Q: Which residue stands out at this site on the lumazine-binding protein from Prevotellaceae?

A: A phenylalanine on one of its helices, whose ring meets two neighboring leucines of the starting nanobody. All structures and binding changes here are computed predictions, not observations.

Q: The target sequence is: MKKFLFFMILSIGLVFASCKKETPDPGYFAGIAAKGYYDLLLEGKYNDFVAGYNQPNRIPKGYHEQLLLNARMFMEQQQEEHKGLAGIHVLHAKADTARHVADVFLQMVYGDSTKEQVVVPMVLVHGDWKMR

The nanobody starts as: QVQLQESGGGLVQAGGSLRLSCAASGTTISKKRMGWYRQAPGKQREWVAGIYNPDNINYADFVKGRFTISRDNAKNTVFLQMNSLKPEDTAVYYCNRESLLGGIIIPPWGKGTQVTVSS

The predicted pose of the binder on its target:
Amino acid sequence: MKKFLFFMILSIGLVFASCKKETPDPGYFAGIAAKGYYDLLLEGKYNDFVAGYNQPNRIPKGYHEQLLLNARMFMEQQQEEHKGLAGIHVLHAKADTARHVADVFLQMVYGDSTKEQVVVPMVLVHGDWKMR
Amino acid sequence: QVQLQESGGGLVQAGGSLRLSCAASGTTISKKRMGWYRQAPGKQREWVAGIYNPDNINYADFVKGRFTISRDNAKNTVFLQMNSLKPEDTAVYYCNRESLLGGIIIPPWGKGTQVTVSS
Repeated sequence: MKKFLFFMILSIGLVFASCKKETPDPGYFAGIAAKGYYDLLLEGKYNDFVAGYNQPNRIPKGYHEQLLLNARMFMEQQQEEHKGLAGIHVLHAKADTARHVADVFLQMVYGDSTKEQVVVPMVLVHGDWKMR
Repeated sequence: QVQLQESGGGLVQAGGSLRLSCAASGTTISKKRMGWYRQAPGKQREWVAGIYNPDNINYADFVKGRFTISRDNAKNTVFLQMNSLKPEDTAVYYCNRESLLGGIIIPPWGKGTQVTVSS
């Protein structure tokens, strides 16, 4: 079972190939990545969602199937309790550049108009933000 | 409006016991993973324990063997039984919901409940 932590994260800047900023904010890209992964759930692309987790190069087949099941169960729960997941928005992100981690604050918007905030822990692995 | 109310803290001598409660309202916690967290002054909030069901319980290494997390879904409540308390367990203790996807569901954080362990 993965453990997760809140981190106090200091943004130092943002670098992006088509961006005009010289010191990119790593928290910004972590936010884009986390939202991108969660948007895959809305599209029903559960394999692509699970691939967004930081995982060993090789994982047991049963472990991968459990991650897929968790994603399907999550979406079924939201359908039953809240008339489905309707949207996902980034509220902010807190990056710790020294440790290459970030906490992304997502707002979940449900079909019954209720909202929840979810903190998604992220790690930067070989230039890609992954869920941890 | 979701509200989480922690209670059961207090002042206790080292080696003593406390039982914390976390009552939820405005949401049903029976299908959610619930966690306990703690925060000492000047330190970051740290995870203590988590429960989904009786067969899916985890503890942080520093509390294993001394604390027991449990839940009463009919009361929409989560508990933390803390035994063999040490001065380093002194902190404000919080509960919160956790997602099946590994995220932490907020808001709200409750006000927490203070645990103070004297030597």

Numbering each chain sequentially, without an antibody scheme, how do they meet?

A: In CDR3, Leu100 and Leu101 flank that ring, target Phe74. Binder Ile104 and Ile106 pair backbone to backbone with target strand residues Val119 and Gln117. In CDR1, the Lys31 backbone hydrogen-bonds to target Gln77.

Q: In the first round, is R97H a gain-of-affinity substitution?

A: No, predicted affinity falls. Arg97 in CDR3 only grazes target Glu116, yet histidine leaves no reliable pose. Arginine's reach and charge may matter near that acid.

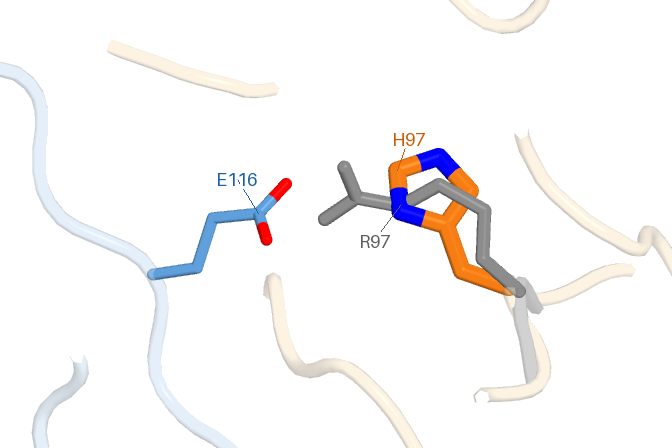
R97H beside target Glu116, with the old side chain gray, the new one orange and target residues blue. Only one of the repeated predictions is pictured each time, with dashes for its possible hydrogen bonds; the text goes by what most predictions agree on, which may be fewer bonds.

Q: With K31Y, would the binder hold on more firmly?

A: Less firmly, the model predicts. Lys31 bonds to target Gln77 through its backbone, while tyrosine gives no dependable pose. A positive charge may better suit the target's nearby Glu80 and Glu81.

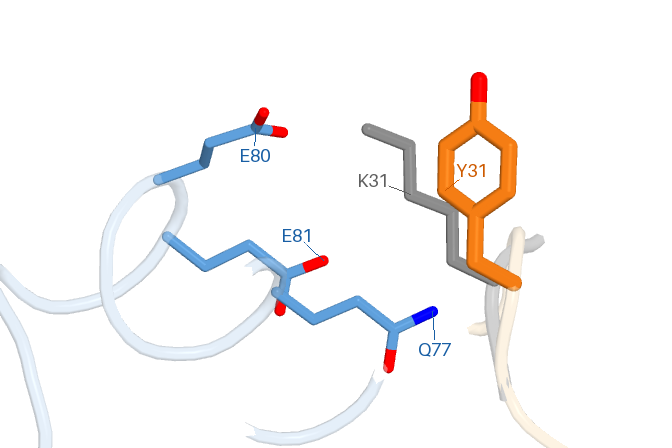
K31Y laid onto the earlier pose, with target Gln77, Glu80 and Glu81.

Q: What is the expected outcome of K32T+G102S?

A: Probably greatly diminished binding. Binder Lys32 and Gly102 merely brush target Glu116 and Pro121, respectively. The variant cannot be placed confidently, and such faint contacts don't explain why.

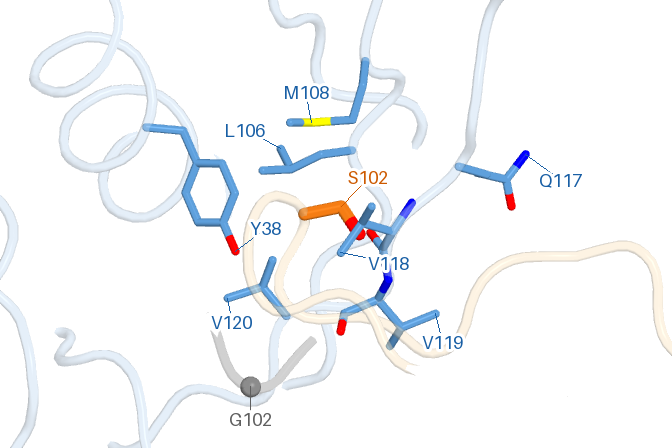
G102S laid onto the earlier pose, near target Tyr38 and Gln117 through Val120.

Q: Does G102P+I104V gain affinity?

A: Yes, predicted affinity improves, making this the running best. The pose shifts: Pro102 rests against target Tyr53 and Leu67 and takes over Leu101's backbone bond to Tyr53. Val104 lies against target Val118, while backbone pairing with target Val119 passes from binder position 104 to Ile105. The binder loses Lys31's bond to Gln77 and Ile105's contact with Glu116. Better hydrophobic packing may explain the gain, but neither substitution is isolated.

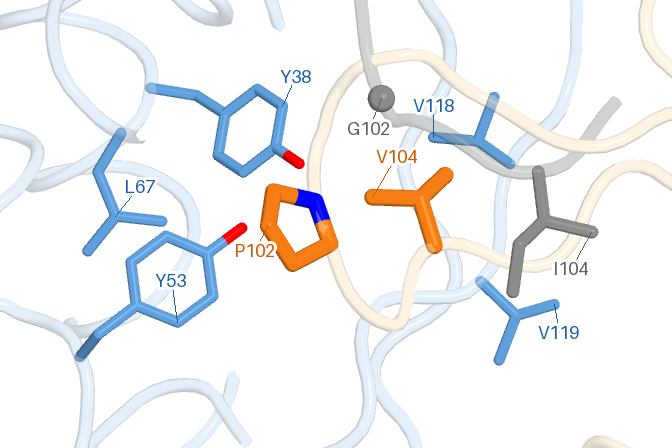
G102P+I104V with the old binder laid onto the new pose, near target Tyr53, Leu67, Val118 and Val119.

Q: Would adding V104P make the hold firmer?

A: No, far weaker in the prediction. Valine sits against target Val118, whereas proline yields no trustworthy pose. Its ring may distort the backbone entering the strand pairing.

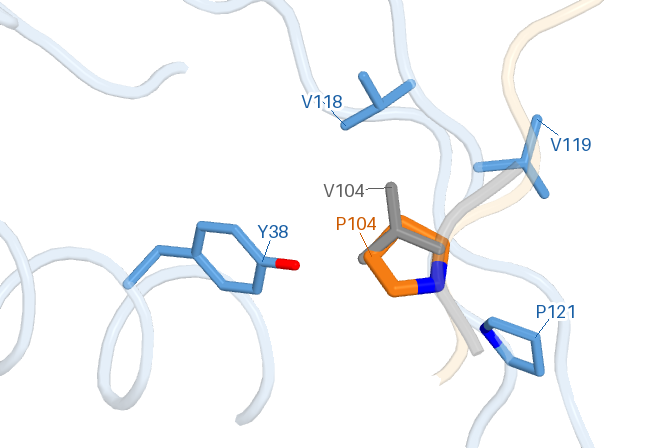
V104P near target Val118, Val119 and Pro121.

Q: What should we expect from G103P?

A: Probably much poorer binding. Gly103 hardly touches target Val119, Pro121 and Arg132, but proline leaves the pose uncertain. The loop may need glycine's freedom to turn here.

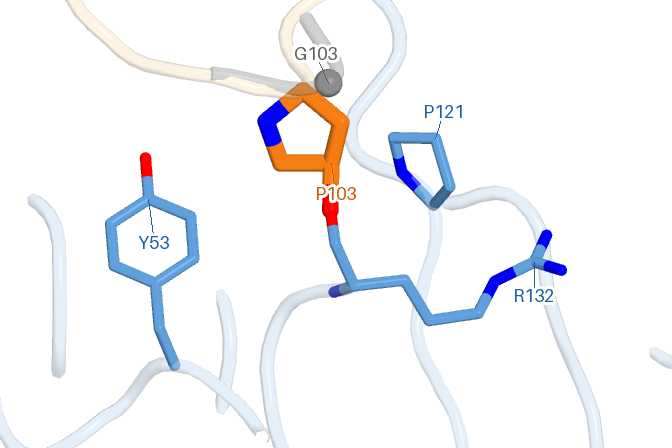
G103P near target Tyr53, Pro121 and Arg132.

Q: Is L101M a gain-of-affinity substitution?

A: No, predicted affinity is about unchanged. Methionine keeps leucine's contacts with target Phe49, Ala71 and Phe74, though not Tyr38. This pocket seems to accept either hydrophobic chain. Leucine stays.

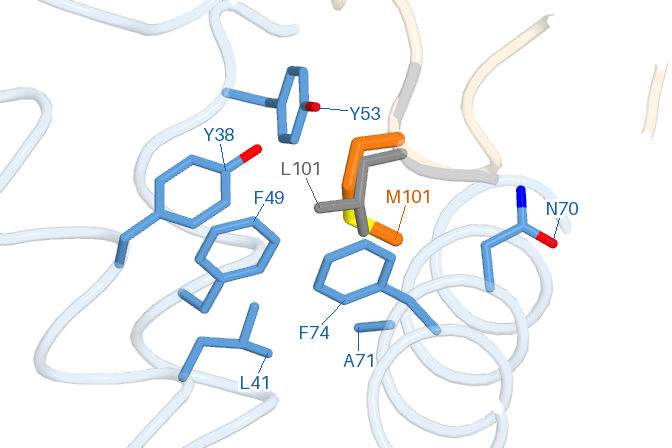
L101M among target Tyr38, Phe49, Ala71 and Phe74.

Q: Would P107D give a firmer grip?

A: About as firm as before, by prediction. Proline lies against target Gln117 and Val119. Aspartate adds backbone and side-chain hydrogen bonds to Gln117 but loses Val119, perhaps an even trade. Proline stays.

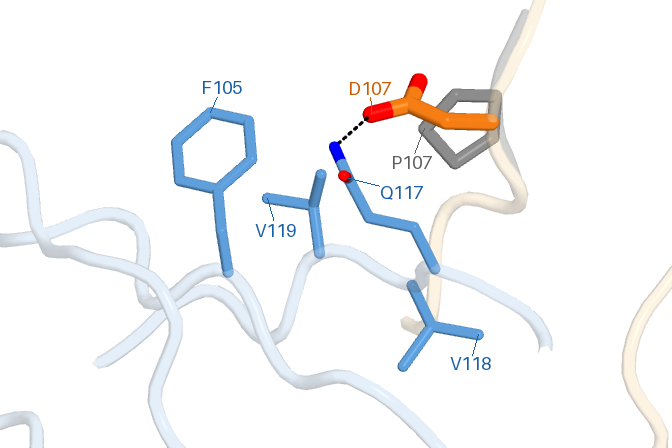
P107D near target Phe105, Gln117 and Val119.

Q: What is the expected outcome of K32Y+I105T?

A: Probably greatly improved binding, and this becomes the running best. Where Lys32 only skims target Glu81, Tyr32 hydrogen-bonds to target Glu116. Thr105 keeps isoleucine's backbone pairing with target Val119. Binder Lys31, Gln44 and Leu100 gain contacts, while Arg97 loses a salt bridge to Glu116. The credit cannot be divided between the substitutions.

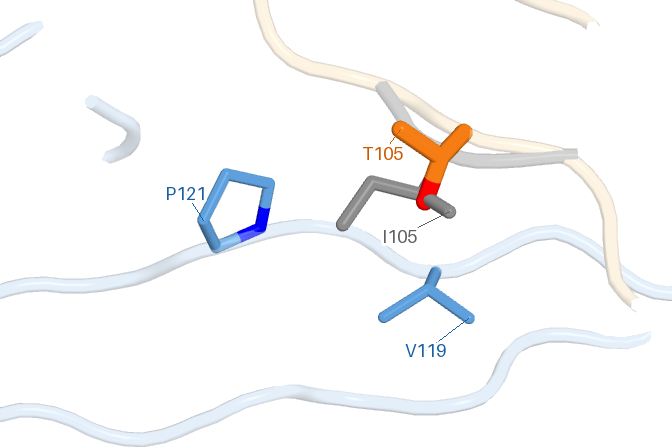
I105T beside target Val119 and Pro121.

Q: Does P107L raise affinity?

A: Yes, predicted affinity rises, so it joins the running best. Leucine keeps proline's contacts, reaches target Phe105 and pairs with the backbone of target Gln117. It plausibly helps by supplying both hydrophobic bulk and the backbone NH that proline lacks. Binder Arg97 regains its salt bridge and Tyr32 trades target Glu116 for Gln77 and Glu81, while Lys31's backbone bond and Gln44's contact lapse.

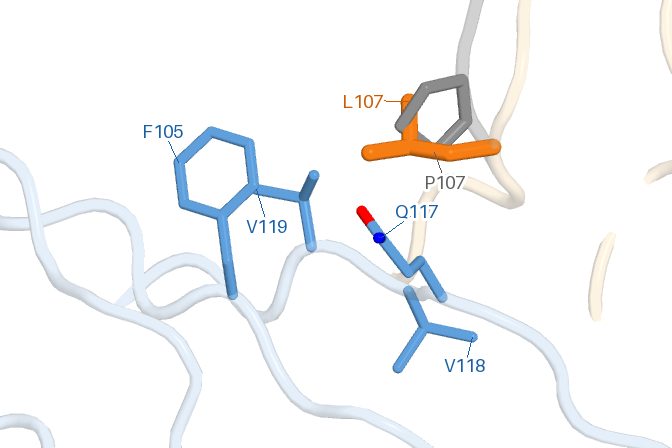
P107L near target Phe105, Gln117 and Val119.

Q: With T105L, would the binder hold more firmly?

A: Less firmly, the model suggests. Both residues pair with the backbone of target Val119, so the contacts don't explain it. Threonine's beta-branched shape may favor the extended strand.

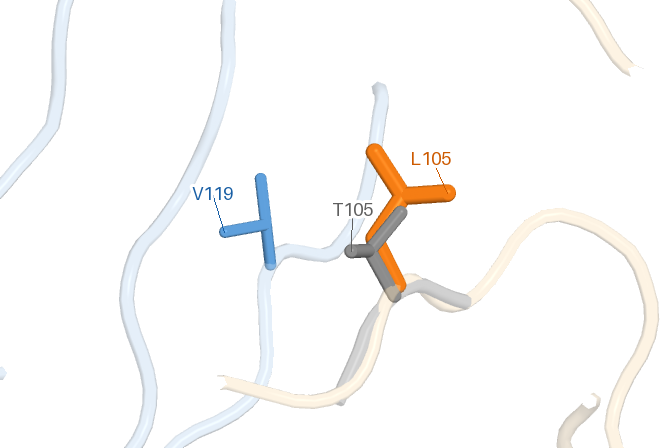
T105L beside target Val119.

Q: What is expected of Y32T+P102V?

A: Probably unchanged binding, so the running best stands. Thr32 gives up tyrosine's contacts with target Gln77 and Glu81, while Val102 reproduces proline's with target Tyr53 and Leu67. Neither original side chain looks essential, though opposing effects could cancel.

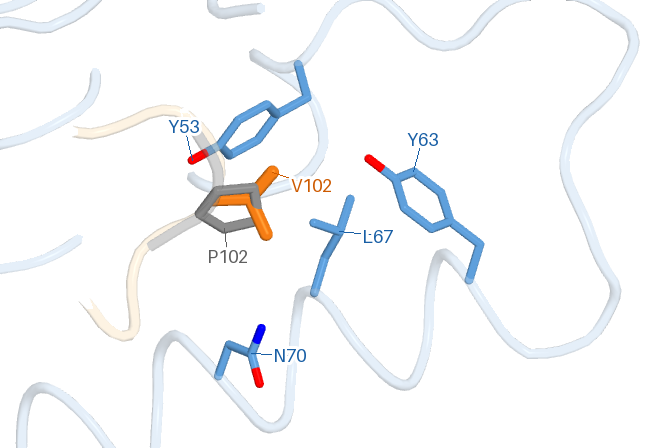
P102V near target Tyr53, Tyr63, Leu67 and Asn70.

Q: Is L101V+G103F a gain in affinity?

A: No, predicted affinity drops. The shorter Val101 keeps target Phe49 and Phe74 but misses Tyr38. Phe103 leans on target Arg132, which glycine scarcely reaches. Binder Tyr32 and Pro102 lose packing, although Lys31 gains contacts. An underfilled pocket or a strained turn could be responsible.

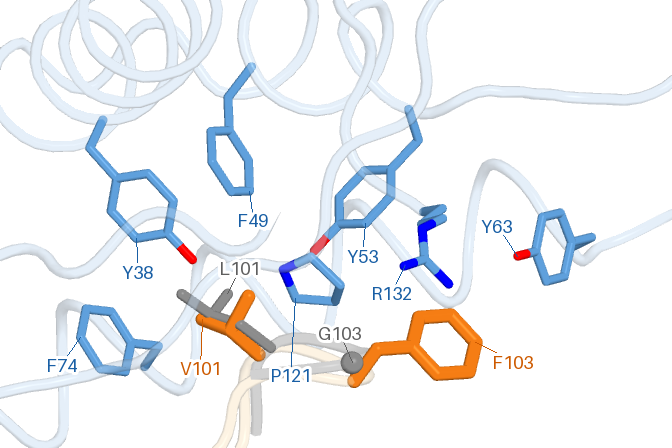
L101V+G103F near target Tyr38, Phe49, Phe74 and Arg132.

Q: Would L100P+L107D tighten the hold?

A: No, the modelled hold is far weaker. Pro100 still touches target Met73, Phe74 and Gln77 but loses leucine's backbone bond to Asn70. Asp107 keeps leucine's contacts, yet puts a charge against target Phe105 and Val119. Both could hurt.

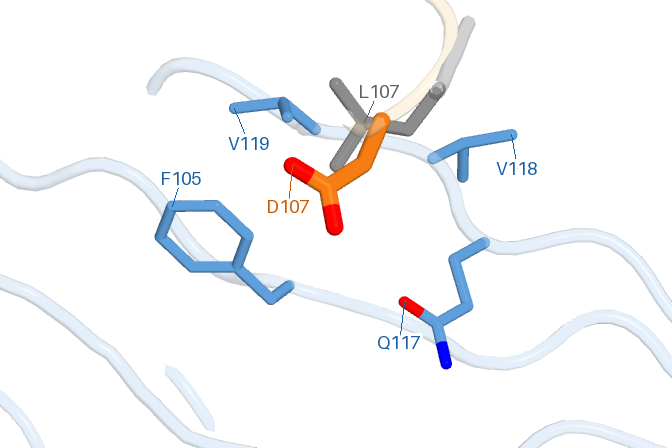
L107D near target Phe105, Gln117 and Val119.

Q: What is the expected outcome of Y32K+I106H?

A: Probably unchanged binding. Lys32 replaces tyrosine's packing and hydrogen bond with a salt bridge to target Glu81. His106 keeps isoleucine's contact with target Glu116, adds a hydrogen bond there and touches Val118. These polar alternatives seem tolerated, but neither is carried forward.

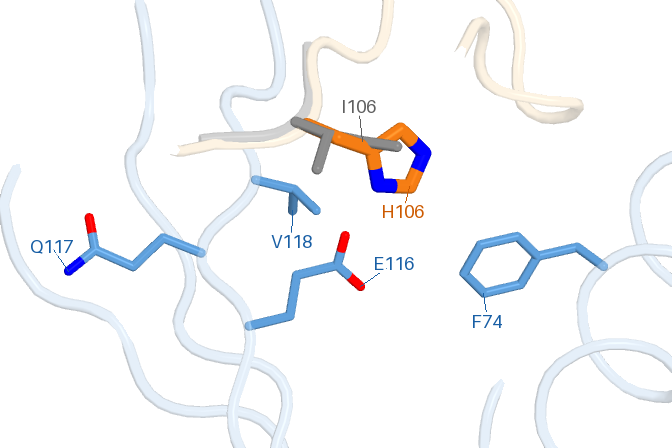
I106H near target Phe74, Glu116 and Val118.

Q: Does L100V increase affinity?

A: No, computed affinity is much the same, and leucine remains. Valine still covers target Met73 and Phe74 but loses Gln77 and the backbone bond to Asn70. The hydrophobic contact seems to matter more than that bond.

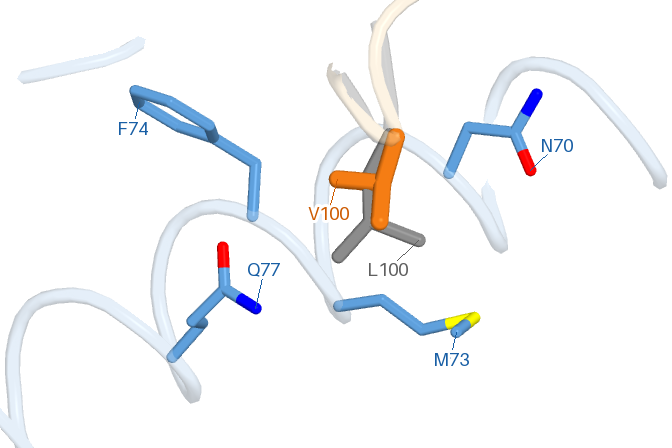
L100V near target Asn70, Met73, Phe74 and Gln77.

Q: With L100P+T105P, would the binder hold more firmly?

A: Far less firmly, by prediction, with no credible pose. Leu100 lies along the target helix, and Thr105 pairs with target Val119. Proline could bend the loop at either position, and its missing NH may disrupt the pairing.

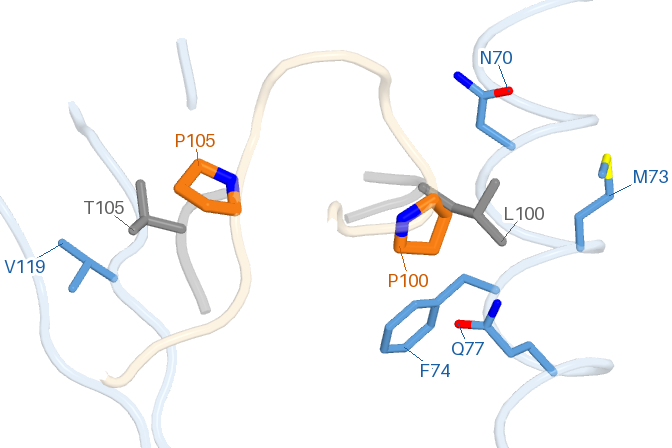
L100P+T105P laid onto the earlier pose, near target Asn70, Met73, Phe74 and Val119.

Q: What should we expect from P102L+L107N?

A: Probably diminished binding. Leu102 retains proline's contacts with target Tyr53 and Leu67. Asn107 retains leucine's and adds a hydrogen bond to target Gln117, but binder Tyr32, Leu100 and Ile106 lose some packing. A polar group beside target Phe105 or a looser loop may be the cost.

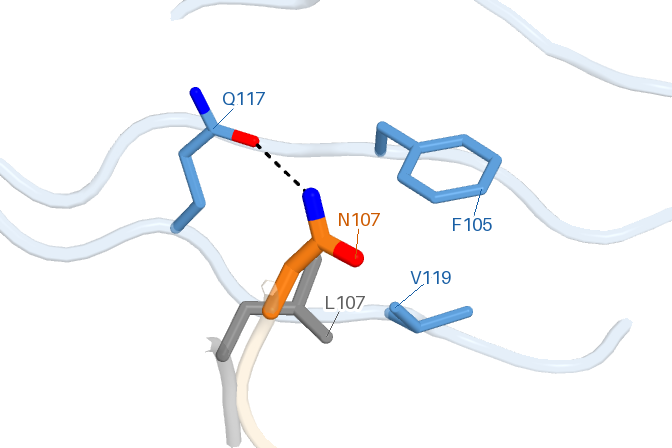
L107N near target Phe105, Gln117 and Val119.

Q: Which design is best overall?

A: The one carrying K32Y+G102P+I104V+I105T+P107L, predicted to bind far better than the start, with a confidently modelled interface.

Its sequence is: QVQLQESGGGLVQAGGSLRLSCAASGTTISKYRMGWYRQAPGKQREWVAGIYNPDNINYADFVKGRFTISRDNAKNTVFLQMNSLKPEDTAVYYCNRESLLPGVTILPWGKGTQVTVSS

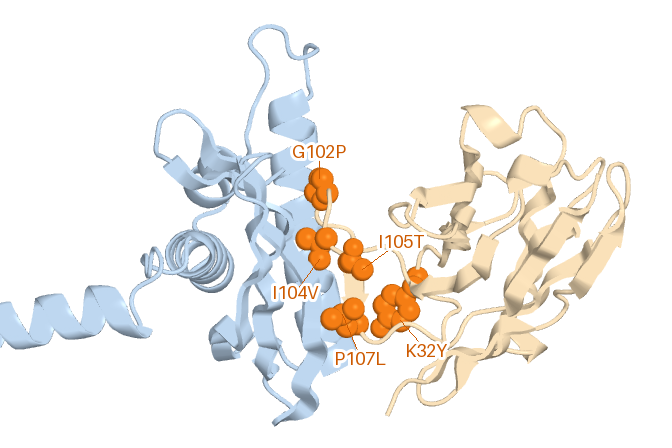
The final complex, with the target pale blue, the binder pale orange and side chains differing from the start as orange spheres.

Q: What does this target want from a binder?

A: The predictions favor a largely hydrophobic CDR3 that meets the helices and pairs with a strand. They favor leucine or valine at binder position 100 against target Met73 and Phe74, leucine or methionine at 101 against Phe49 and Phe74, and proline or perhaps valine at 102 against Tyr53 and Leu67. Gly103 leads into Val104 on target Val118. Threonine at 105 and leucine at 107 pair with target Val119 and Gln117, the leucine also covering Phe105.

Around this core, they favor keeping binder Lys31 near target Glu80 and Glu81, and Arg97 near Glu116. Positions 32 and 106 look more permissive. They disfavor proline at 103 or 104, leucine at 105 and, judging only from paired substitutions, proline at 100 or 105 and polar replacements for Leu107.